# Designing a minibinder against FliS

FliS, here from Bacillota, is a flagellar export chaperone. The site is largely helical and includes two stretches of its chain that mix hydrophobic and charged side chains. The binder has 64 residues and three helices. All structures and outcomes here are computed predictions, not measurements, so experiments might show otherwise.

Target sequence: MALNPYQKYQQQSVMTMTPGEMLTRLFDELIKQLSAFKEYNSQKDYAQANDALQRAQRILRHLDATLDRQYEVSHGLSALYDYFIRRTVEANLRKDDAPIDEILPMVTELRDSFIQADRLARHGG

Starting binder: MSEEEAEEVLEEVNEEVAEVKEEAREESDDDDDDSDEALAKAFYRLLMSSDSKPIAILIILLII

The two are predicted to dock like this:
Amino acid sequence: MALNPYQKYQQQSVMTMTPGEMLTRLFDELIKQLSAFKEYNSQKDYAQANDALQRAQRILRHLDATLDRQYEVSHGLSALYDYFIRRTVEANLRKDDAPIDEILPMVTELRDSFIQADRLARHGG
Amino acid sequence: MSEEEAEEVLEEVNEEVAEVKEEAREESDDDDDDSDEALAKAFYRLLMSSDSKPIAILIILLII
């Protein structure tokens, strides 16, 4: 037998999530960290605010790394993810919510769009 | 939506993104950084267009 029970469990866990569900989970976490920055920054808890944005940046770099770059659409998404990272850097440097207030609706719209796309793909059109 | 219809829409969106990418580069004679920001904003506008939003997003799911 090629698979041990541990490897089979791991394979089953991956197969229980569609790509759209995985993306939705990542975008939810991203929104959570961006929102956490605003909360911590308002409390002047700059250490926790910085940690939240570092986690957000890690999520964005992961999303960028998963793109299939043979498609032009992926280049557009990569540029957009990079823009989000730059805005989080600016927010952290300036201790300013404004860059987060700009990108948070954009991230939310992307999340909602991926949910809609996953739903359409599952129903076959 | 059939697989064939999704592939046709993917090609159309890829062409639109390529056009936006070239327009951003032509408008930004200075730096690659300025070109990337312009591409990001133009791509976001393309994605959120009411005419193409559901289709463009379905295609993004297909490439992931």

Each trial edits the parent sequence, meaning the best binder so far, and is compared with it. Target residues are labelled FliS, and all others belong to the binder.

## The hydrophobic surfaces facing helices 2 and 3

Q: Trial 1 combines p.Ala18Arg in helix 1 with p.Ala56Ile and p.Ile57Phe in helix 3. Ala18 touches FliS Glu72, Ala56 has no lasting partner, and Ile57 meets FliS Ser113 and Ala117. Are the edits expected to enhance or reduce affinity?

A: They are expected to enhance it, and all are kept. Arg18 retains its neighbour, and Ile56 still has none. Phe57 lies against FliS Leu110, Ser113 and Phe114, Lys53 gains a hydrogen bond to that serine, and Leu61 reaches FliS Gly20 and Phe114. The ring may cover this hydrophobic patch better, though its effect is not isolated.

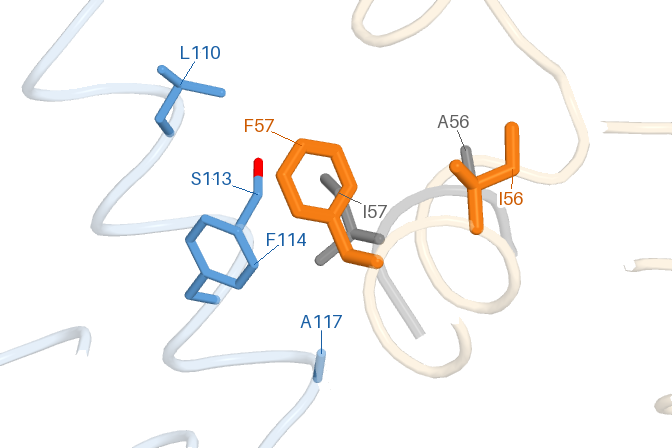
The edits p.Ile57Phe and p.Ala56Ile, with old side chains gray, new ones orange, and FliS Leu110, Ser113, Phe114 and Ala117 blue. The close-ups each come from a single predicted structure, whose polar contacts are dashed; the text follows the consensus of the predictions, so the two can differ.

Q: Trial 2 pairs p.Asn14His in helix 1 with p.Ala40Tyr in helix 2. Asn14 hydrogen-bonds to the backbone of FliS Glu72, and Ala40 sits against FliS Ala79, Leu80 and Tyr83. Is predicted binding increased, decreased or unchanged?

A: Decreased, so the parent sequence stands. His14 touches the glutamate without the hydrogen bond. Tyr40 keeps alanine's neighbours, but Glu37 and Lys41 lose FliS Tyr83, suggesting that the ring crowds this spot.

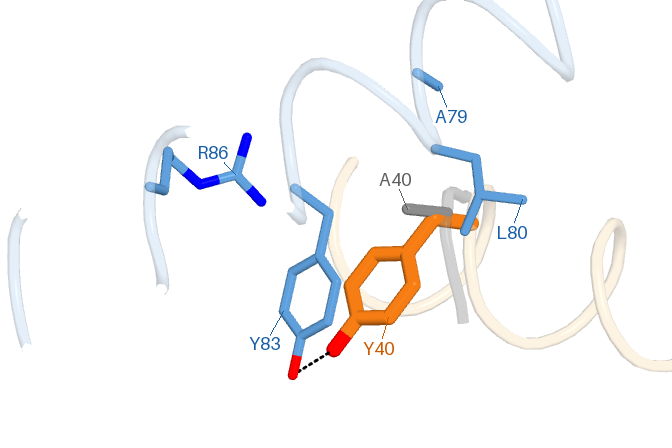
The edit p.Ala40Tyr beside FliS Ala79, Leu80, Tyr83 and Arg86.

Q: Trial 3 makes p.Asn14Ile, p.Phe43Lys and p.Tyr44Leu. Asn14 bonds to FliS Glu72. In helix 2, Phe43 contacts FliS Val73, Gly76 and Leu77, and Tyr44 contacts FliS Leu80 and Met106. Do the edits loosen the modelled hold?

A: Yes, greatly, and they are dropped. The variant cannot be placed reliably, so its contacts are unknown. Putting a charge on a hydrophobic surface while removing both rings is a plausible cause.

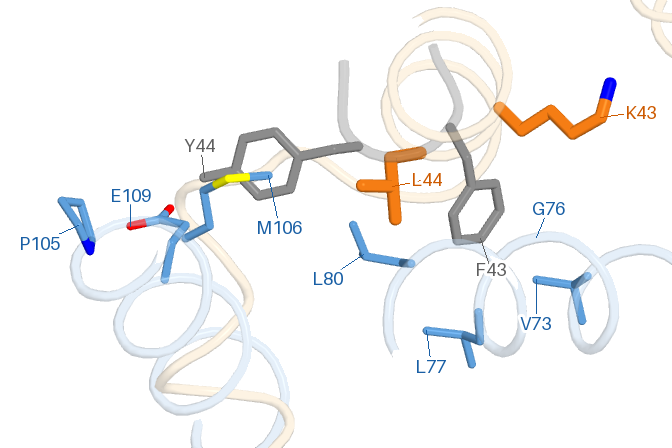
The edits p.Phe43Lys and p.Tyr44Leu, overlaid on the parent sequence's pose near FliS Val73, Leu77, Leu80 and Met106.

## The edges of helix 2 and the face of helix 3

Q: Trial 4 makes only p.Asp36Arg. Asp36, in helix 2, just grazes FliS Ala79 and Arg86. Should we expect higher or lower affinity?

A: Higher affinity is expected, and Arg36 joins the parent sequence. It rests on FliS Ala79 and forms a salt bridge with FliS Asp82. A long, positive side chain likely suits this acidic neighbour better than a short, negative one.

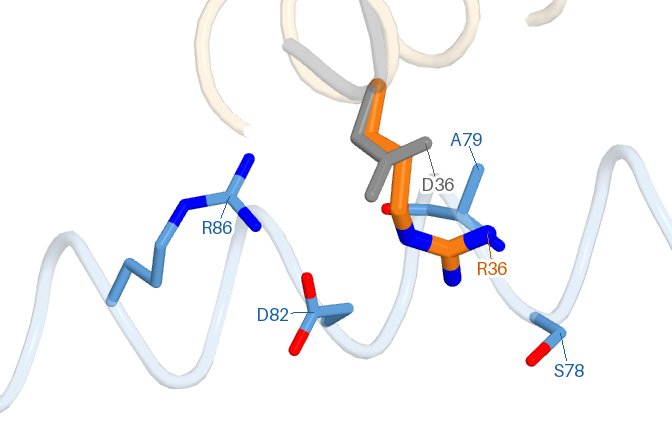
The edit p.Asp36Arg with FliS Ser78, Ala79, Asp82 and Arg86.

Q: Trial 5 combines p.Arg36Tyr, p.Glu37Asp and p.Leu61Ile. Arg36 pairs with FliS Asp82, Glu37 touches FliS Tyr83, and Leu61 in helix 3 meets FliS Tyr9, Gly20, Phe114, Ala117 and Asp118. How would you classify the predicted effect on binding?

A: As a decrease, so none is kept. Tyr36 touches FliS Ala79 and Asp82 without a salt bridge, and Ile61 loses FliS Gly20. These losses may outweigh Asp37's new salt bridge to FliS Arg86.

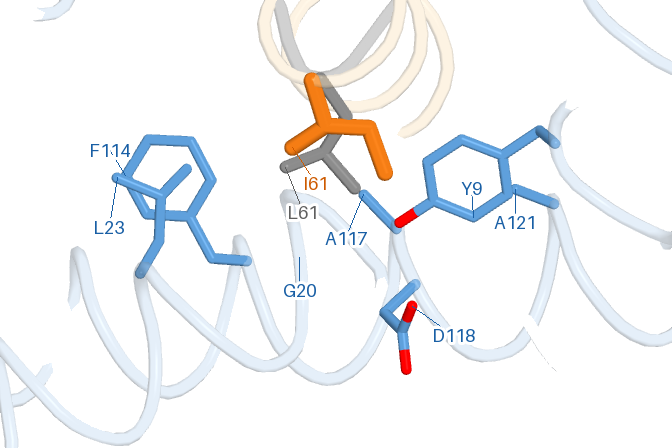
The edit p.Leu61Ile among FliS Tyr9, Gly20, Phe114, Ala117 and Asp118.

Q: Trial 6 makes p.Val13Trp and p.Leu61Met. Val13 in helix 1 touches FliS Val73, and Leu61 has the partners just described. Does the predicted grip weaken?

A: Yes, and both edits are discarded. Trp13 adds bulk without finding another partner, while Met61 loses FliS Tyr9. Either the large ring or the more flexible methionine could fit less well.

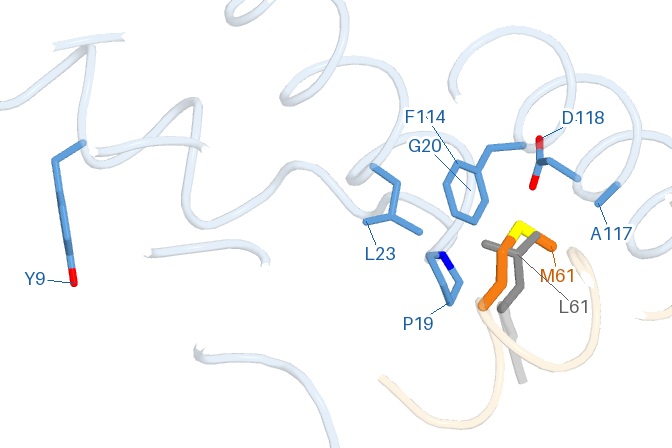
The edit p.Leu61Met among FliS Tyr9, Gly20, Phe114, Ala117 and Asp118.

Q: Trial 7 pairs p.Glu37Asp with p.Ala40Phe. Both old residues touch FliS Tyr83, and Ala40 also meets FliS Ala79 and Leu80. Is the pair expected to be affinity-enhancing or affinity-reducing?

A: It is expected to be reducing and is set aside. Asp37 trades the tyrosine for a salt bridge with FliS Arg86. Phe40 reaches FliS Met106, and Phe43 gains FliS Leu80. However, positions 36 and 40 lose FliS Ala79, and Lys41 loses FliS Tyr83. Bulk at 40 again seems to disturb its neighbours.

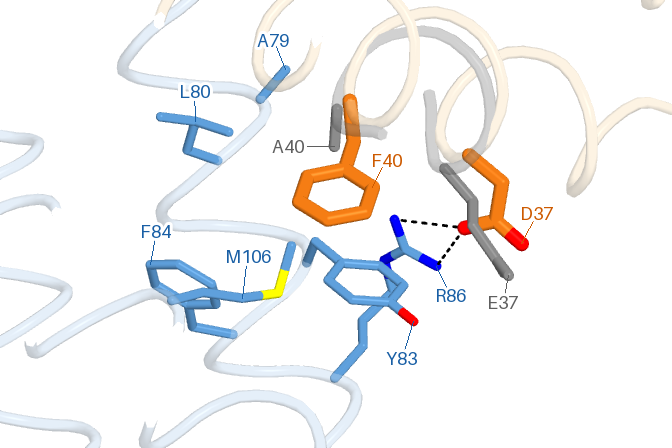
The edits p.Ala40Phe and p.Glu37Asp near FliS Ala79, Leu80, Tyr83, Arg86 and Met106.

Q: Trial 8 introduces p.Leu39Trp and p.Phe57Trp. Leu39 in helix 2 touches FliS Ala79, and Phe57 covers FliS Leu110, Ser113 and Phe114. Does computed binding rise, fall or stay level?

A: It falls, and the parent sequence stays. Trp39 adds FliS Gly76, and Trp57 keeps the same partners. Lys21 loses its bonds to FliS Glu72 and His75, and Ala40 loses FliS Tyr83, so the larger rings may shift the binder.

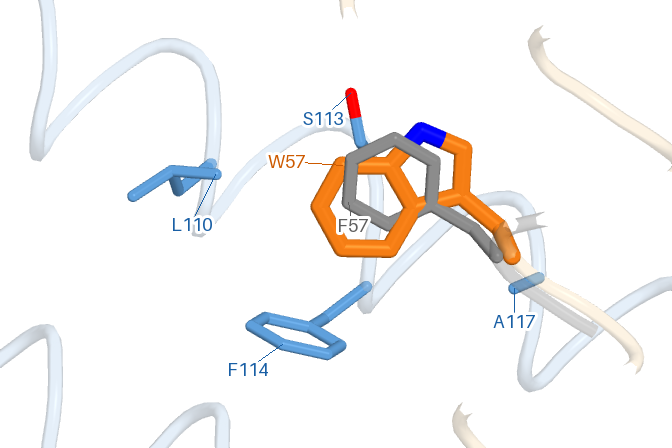
The edit p.Phe57Trp against FliS Leu110, Ser113, Phe114 and Ala117.

Q: Trial 9 makes p.Asn14Ala and p.Leu39Phe. Asn14 bonds to the backbone of FliS Glu72, and Leu39 touches FliS Ala79. Is the modelled hold reduced?

A: No, it is predicted to be firmer, and both edits carry forward. Ala14 touches the glutamate without the hydrogen bond, while Phe39 spreads over FliS His75, Gly76 and Ala79. Glycine and alanine probably leave room for a flat ring to lie close to the target helix.

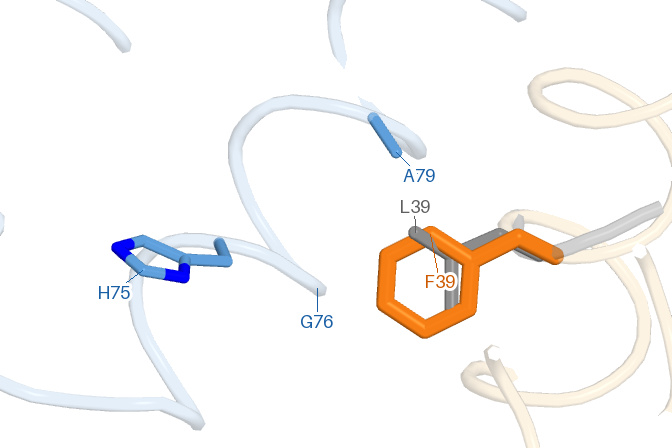
The edit p.Leu39Phe beside FliS His75, Gly76 and Ala79.

Q: Trial 10 combines p.Glu37Lys and p.Phe57Leu. Glu37 touches FliS Tyr83 and now pairs with FliS Arg86, while Phe57 covers FliS Leu110, Ser113 and Phe114. Is affinity expected to improve or decline?

A: A decline is expected, so neither is retained. Lys37 loses the salt bridge, Leu57 loses FliS Leu110, and Arg36 parts from FliS Ser78 and Ala79. Charge repulsion and reduced hydrophobic coverage could both contribute.

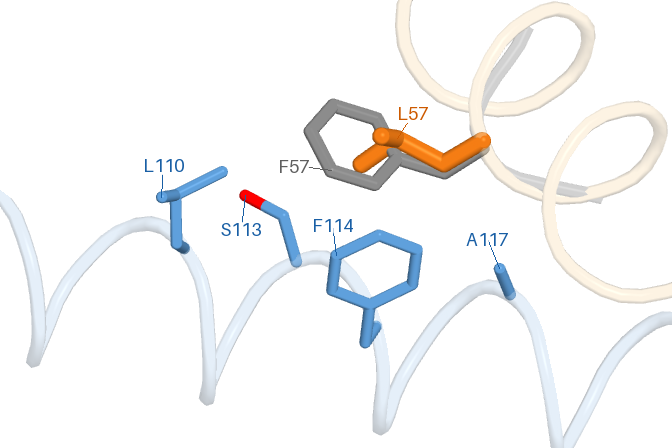
The edit p.Phe57Leu against FliS Leu110, Ser113, Phe114 and Ala117.

## The middle of helix 2 and the binder's C-terminus

Q: Trial 11 makes p.Ala40Gly and p.Leu58Gln. Ala40 meets FliS Ala79, Leu80 and Tyr83, and Leu58 in helix 3 touches FliS Ala121. Is predicted binding increased, decreased or unchanged?

A: Increased, and both are adopted. Gly40 only brushes FliS Ala79 and Leu80, Gln58 contacts FliS Ala117, and Leu61 loses FliS Gly20. These contacts do not explain the gain, although it fits a preference for small residues at 40.

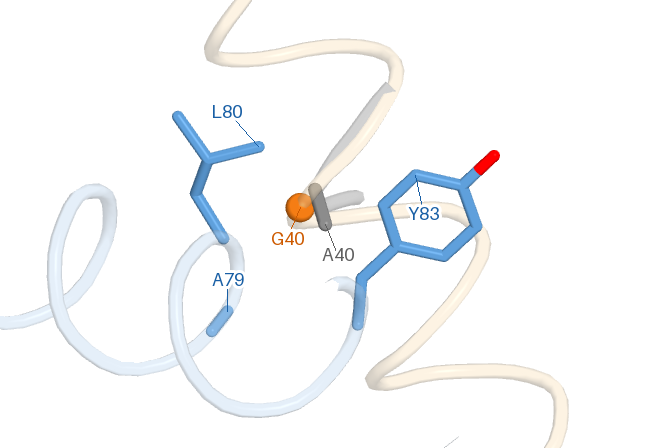
The edit p.Ala40Gly facing FliS Ala79, Leu80 and Tyr83.

Q: Trial 12 makes only p.Tyr44Phe, where Tyr44 contacts FliS Leu80 and Met106. Does it loosen the predicted hold?

A: No, it stays about the same, and the parent sequence is retained. Phe44 adds FliS Glu109 and Leu110, but Lys53 loses its salt bridge to that glutamate, perhaps cancelling any benefit.

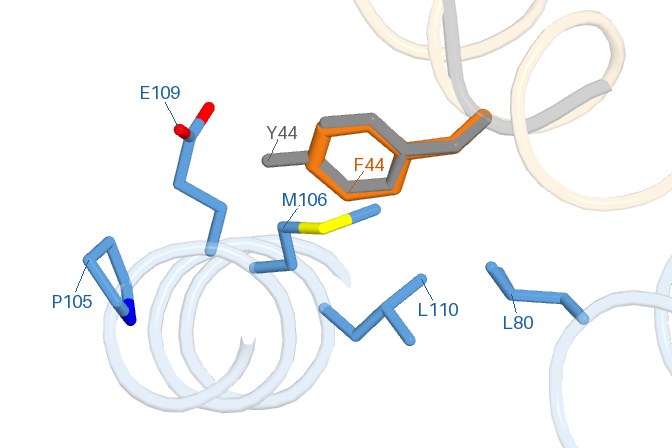
The edit p.Tyr44Phe near FliS Leu80, Met106, Glu109 and Leu110.

Q: Trial 13 makes p.Ile64Phe in the terminal loop, where Ile64 touches FliS Leu23. Is it expected to enhance or reduce affinity?

A: It is expected to do neither, and Ile64 stays. The ring also reaches FliS Pro19 and Thr66, but contacts from a potentially mobile chain end may be worth little.

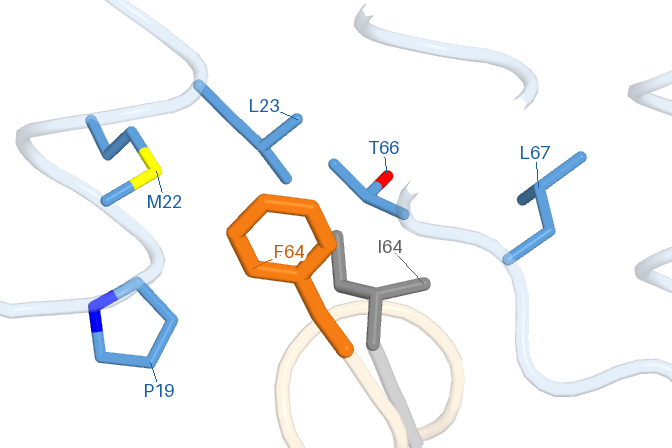
The edit p.Ile64Phe beside FliS Pro19, Leu23 and Thr66.

## The aromatic contacts and their surroundings

Q: Trial 14 pairs p.Phe39Ala with p.Leu61Gln. Phe39 covers FliS His75, Gly76 and Ala79, and Leu61 meets FliS Phe114, Ala117 and Asp118. How would you classify the computed change in binding?

A: As a large decrease, so both are rejected. Ala39 scarcely reaches FliS Ala79. Gln61 touches FliS Gly20 and Phe114, hydrogen-bonding to the latter's backbone, but loses the other partners. Lys21 bonds to FliS Glu72 and His75, and Asp33 touches FliS Arg86, yet these gains apparently cannot replace hydrophobic coverage.

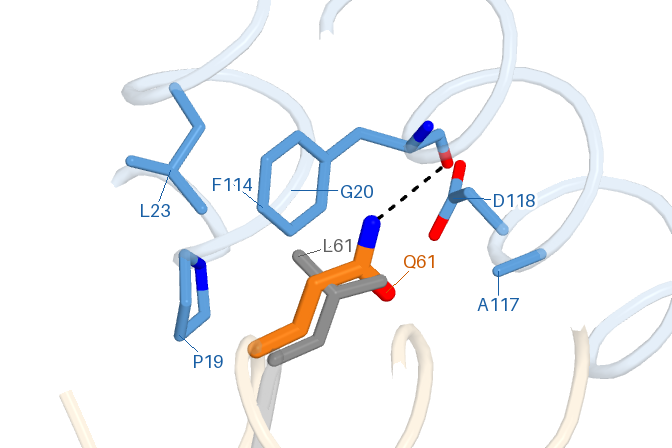
The edit p.Leu61Gln among FliS Gly20, Phe114, Ala117 and Asp118.

Q: Trial 15 makes p.Val17Tyr and p.Phe57Ile. Val17 in helix 1 touches FliS Glu72, and Phe57 covers FliS Leu110, Ser113 and Phe114. Does the modelled grip weaken?

A: Yes, severely, and the edits are dropped. No trustworthy bound arrangement emerges, so contacts offer no explanation. Crowding at 17 or loss of the ring at 57 could be responsible.

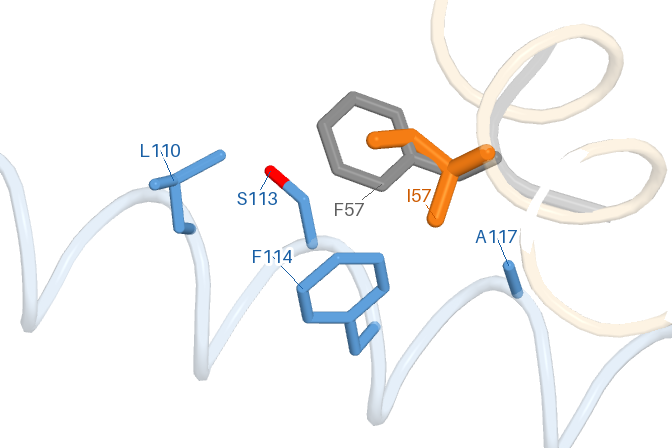
The edit p.Phe57Ile with FliS Leu110, Ser113, Phe114 and Ala117.

Q: Trial 16 combines p.Glu37Ala, p.Tyr44Phe and p.Ile55Lys. Glu37 engages FliS Tyr83 and Arg86, Tyr44 meets FliS Leu80 and Met106, and Ile55 in helix 3 has no lasting partner. Should we expect higher or lower affinity?

A: Higher affinity is expected, and all are kept. Ala37 retains only FliS Tyr83, Lys55 has no regular partner, and Ile60 gains FliS Val73. Phe44 again adds FliS Glu109 and Leu110 as Lys53 loses its salt bridge. Since p.Tyr44Phe alone changes little, the other edits or the combination probably matter, though the contacts give no clear reason.

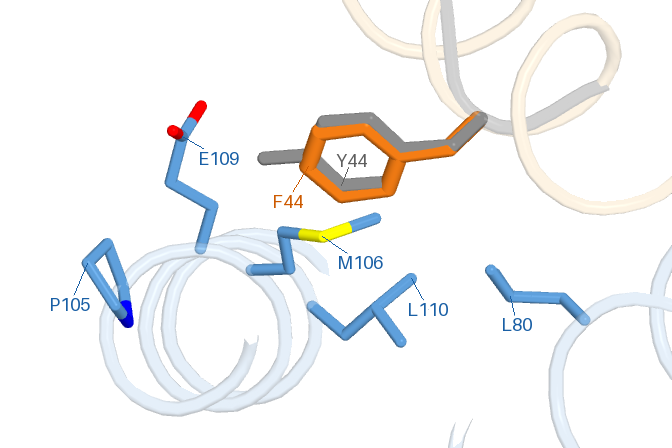
The edit p.Tyr44Phe among FliS Leu80, Met106, Glu109 and Leu110.

## The whole interface

The best design comes from trial 16 and also carries the edits of trials 1, 4, 9 and 11. It is predicted to bind far better than the starting binder, with a confidently modelled interface.

Final binder: MSEEEAEEVLEEVAEEVREVKEEAREESDDDDDDSRAAFGKAFFRLLMSSDSKPKIFQIILLII

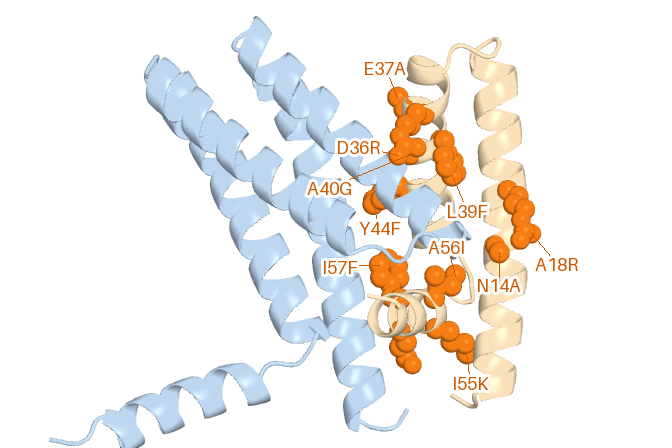
The final complex, with FliS pale blue, the binder pale orange, and side chains that differ from the start as orange spheres.

The predictions favor a hydrophobic face built around phenylalanine: Phe39 over FliS His75, Gly76 and Ala79, Phe43 beside FliS Val73 and Leu77, and Phe57 against FliS Leu110 and Phe114. Position 44 accepts either phenylalanine or tyrosine, and Leu61 covers FliS Phe114 and Ala117, with the unedited Met48 and Ile60 extending the face. At its edge, Arg36 opposite FliS Asp82 is the only gain traced to a single edit.

The remaining preferences are less certain because they come from combined edits. The predictions favor a very small residue at 40 and accept alanine at 14 and 37. They argue against rings at 40, tryptophan at 39 or 57, aliphatic residues at 57, alanine at 39, lysine at 43, aspartate or lysine at 37, and isoleucine, methionine or glutamine at 61.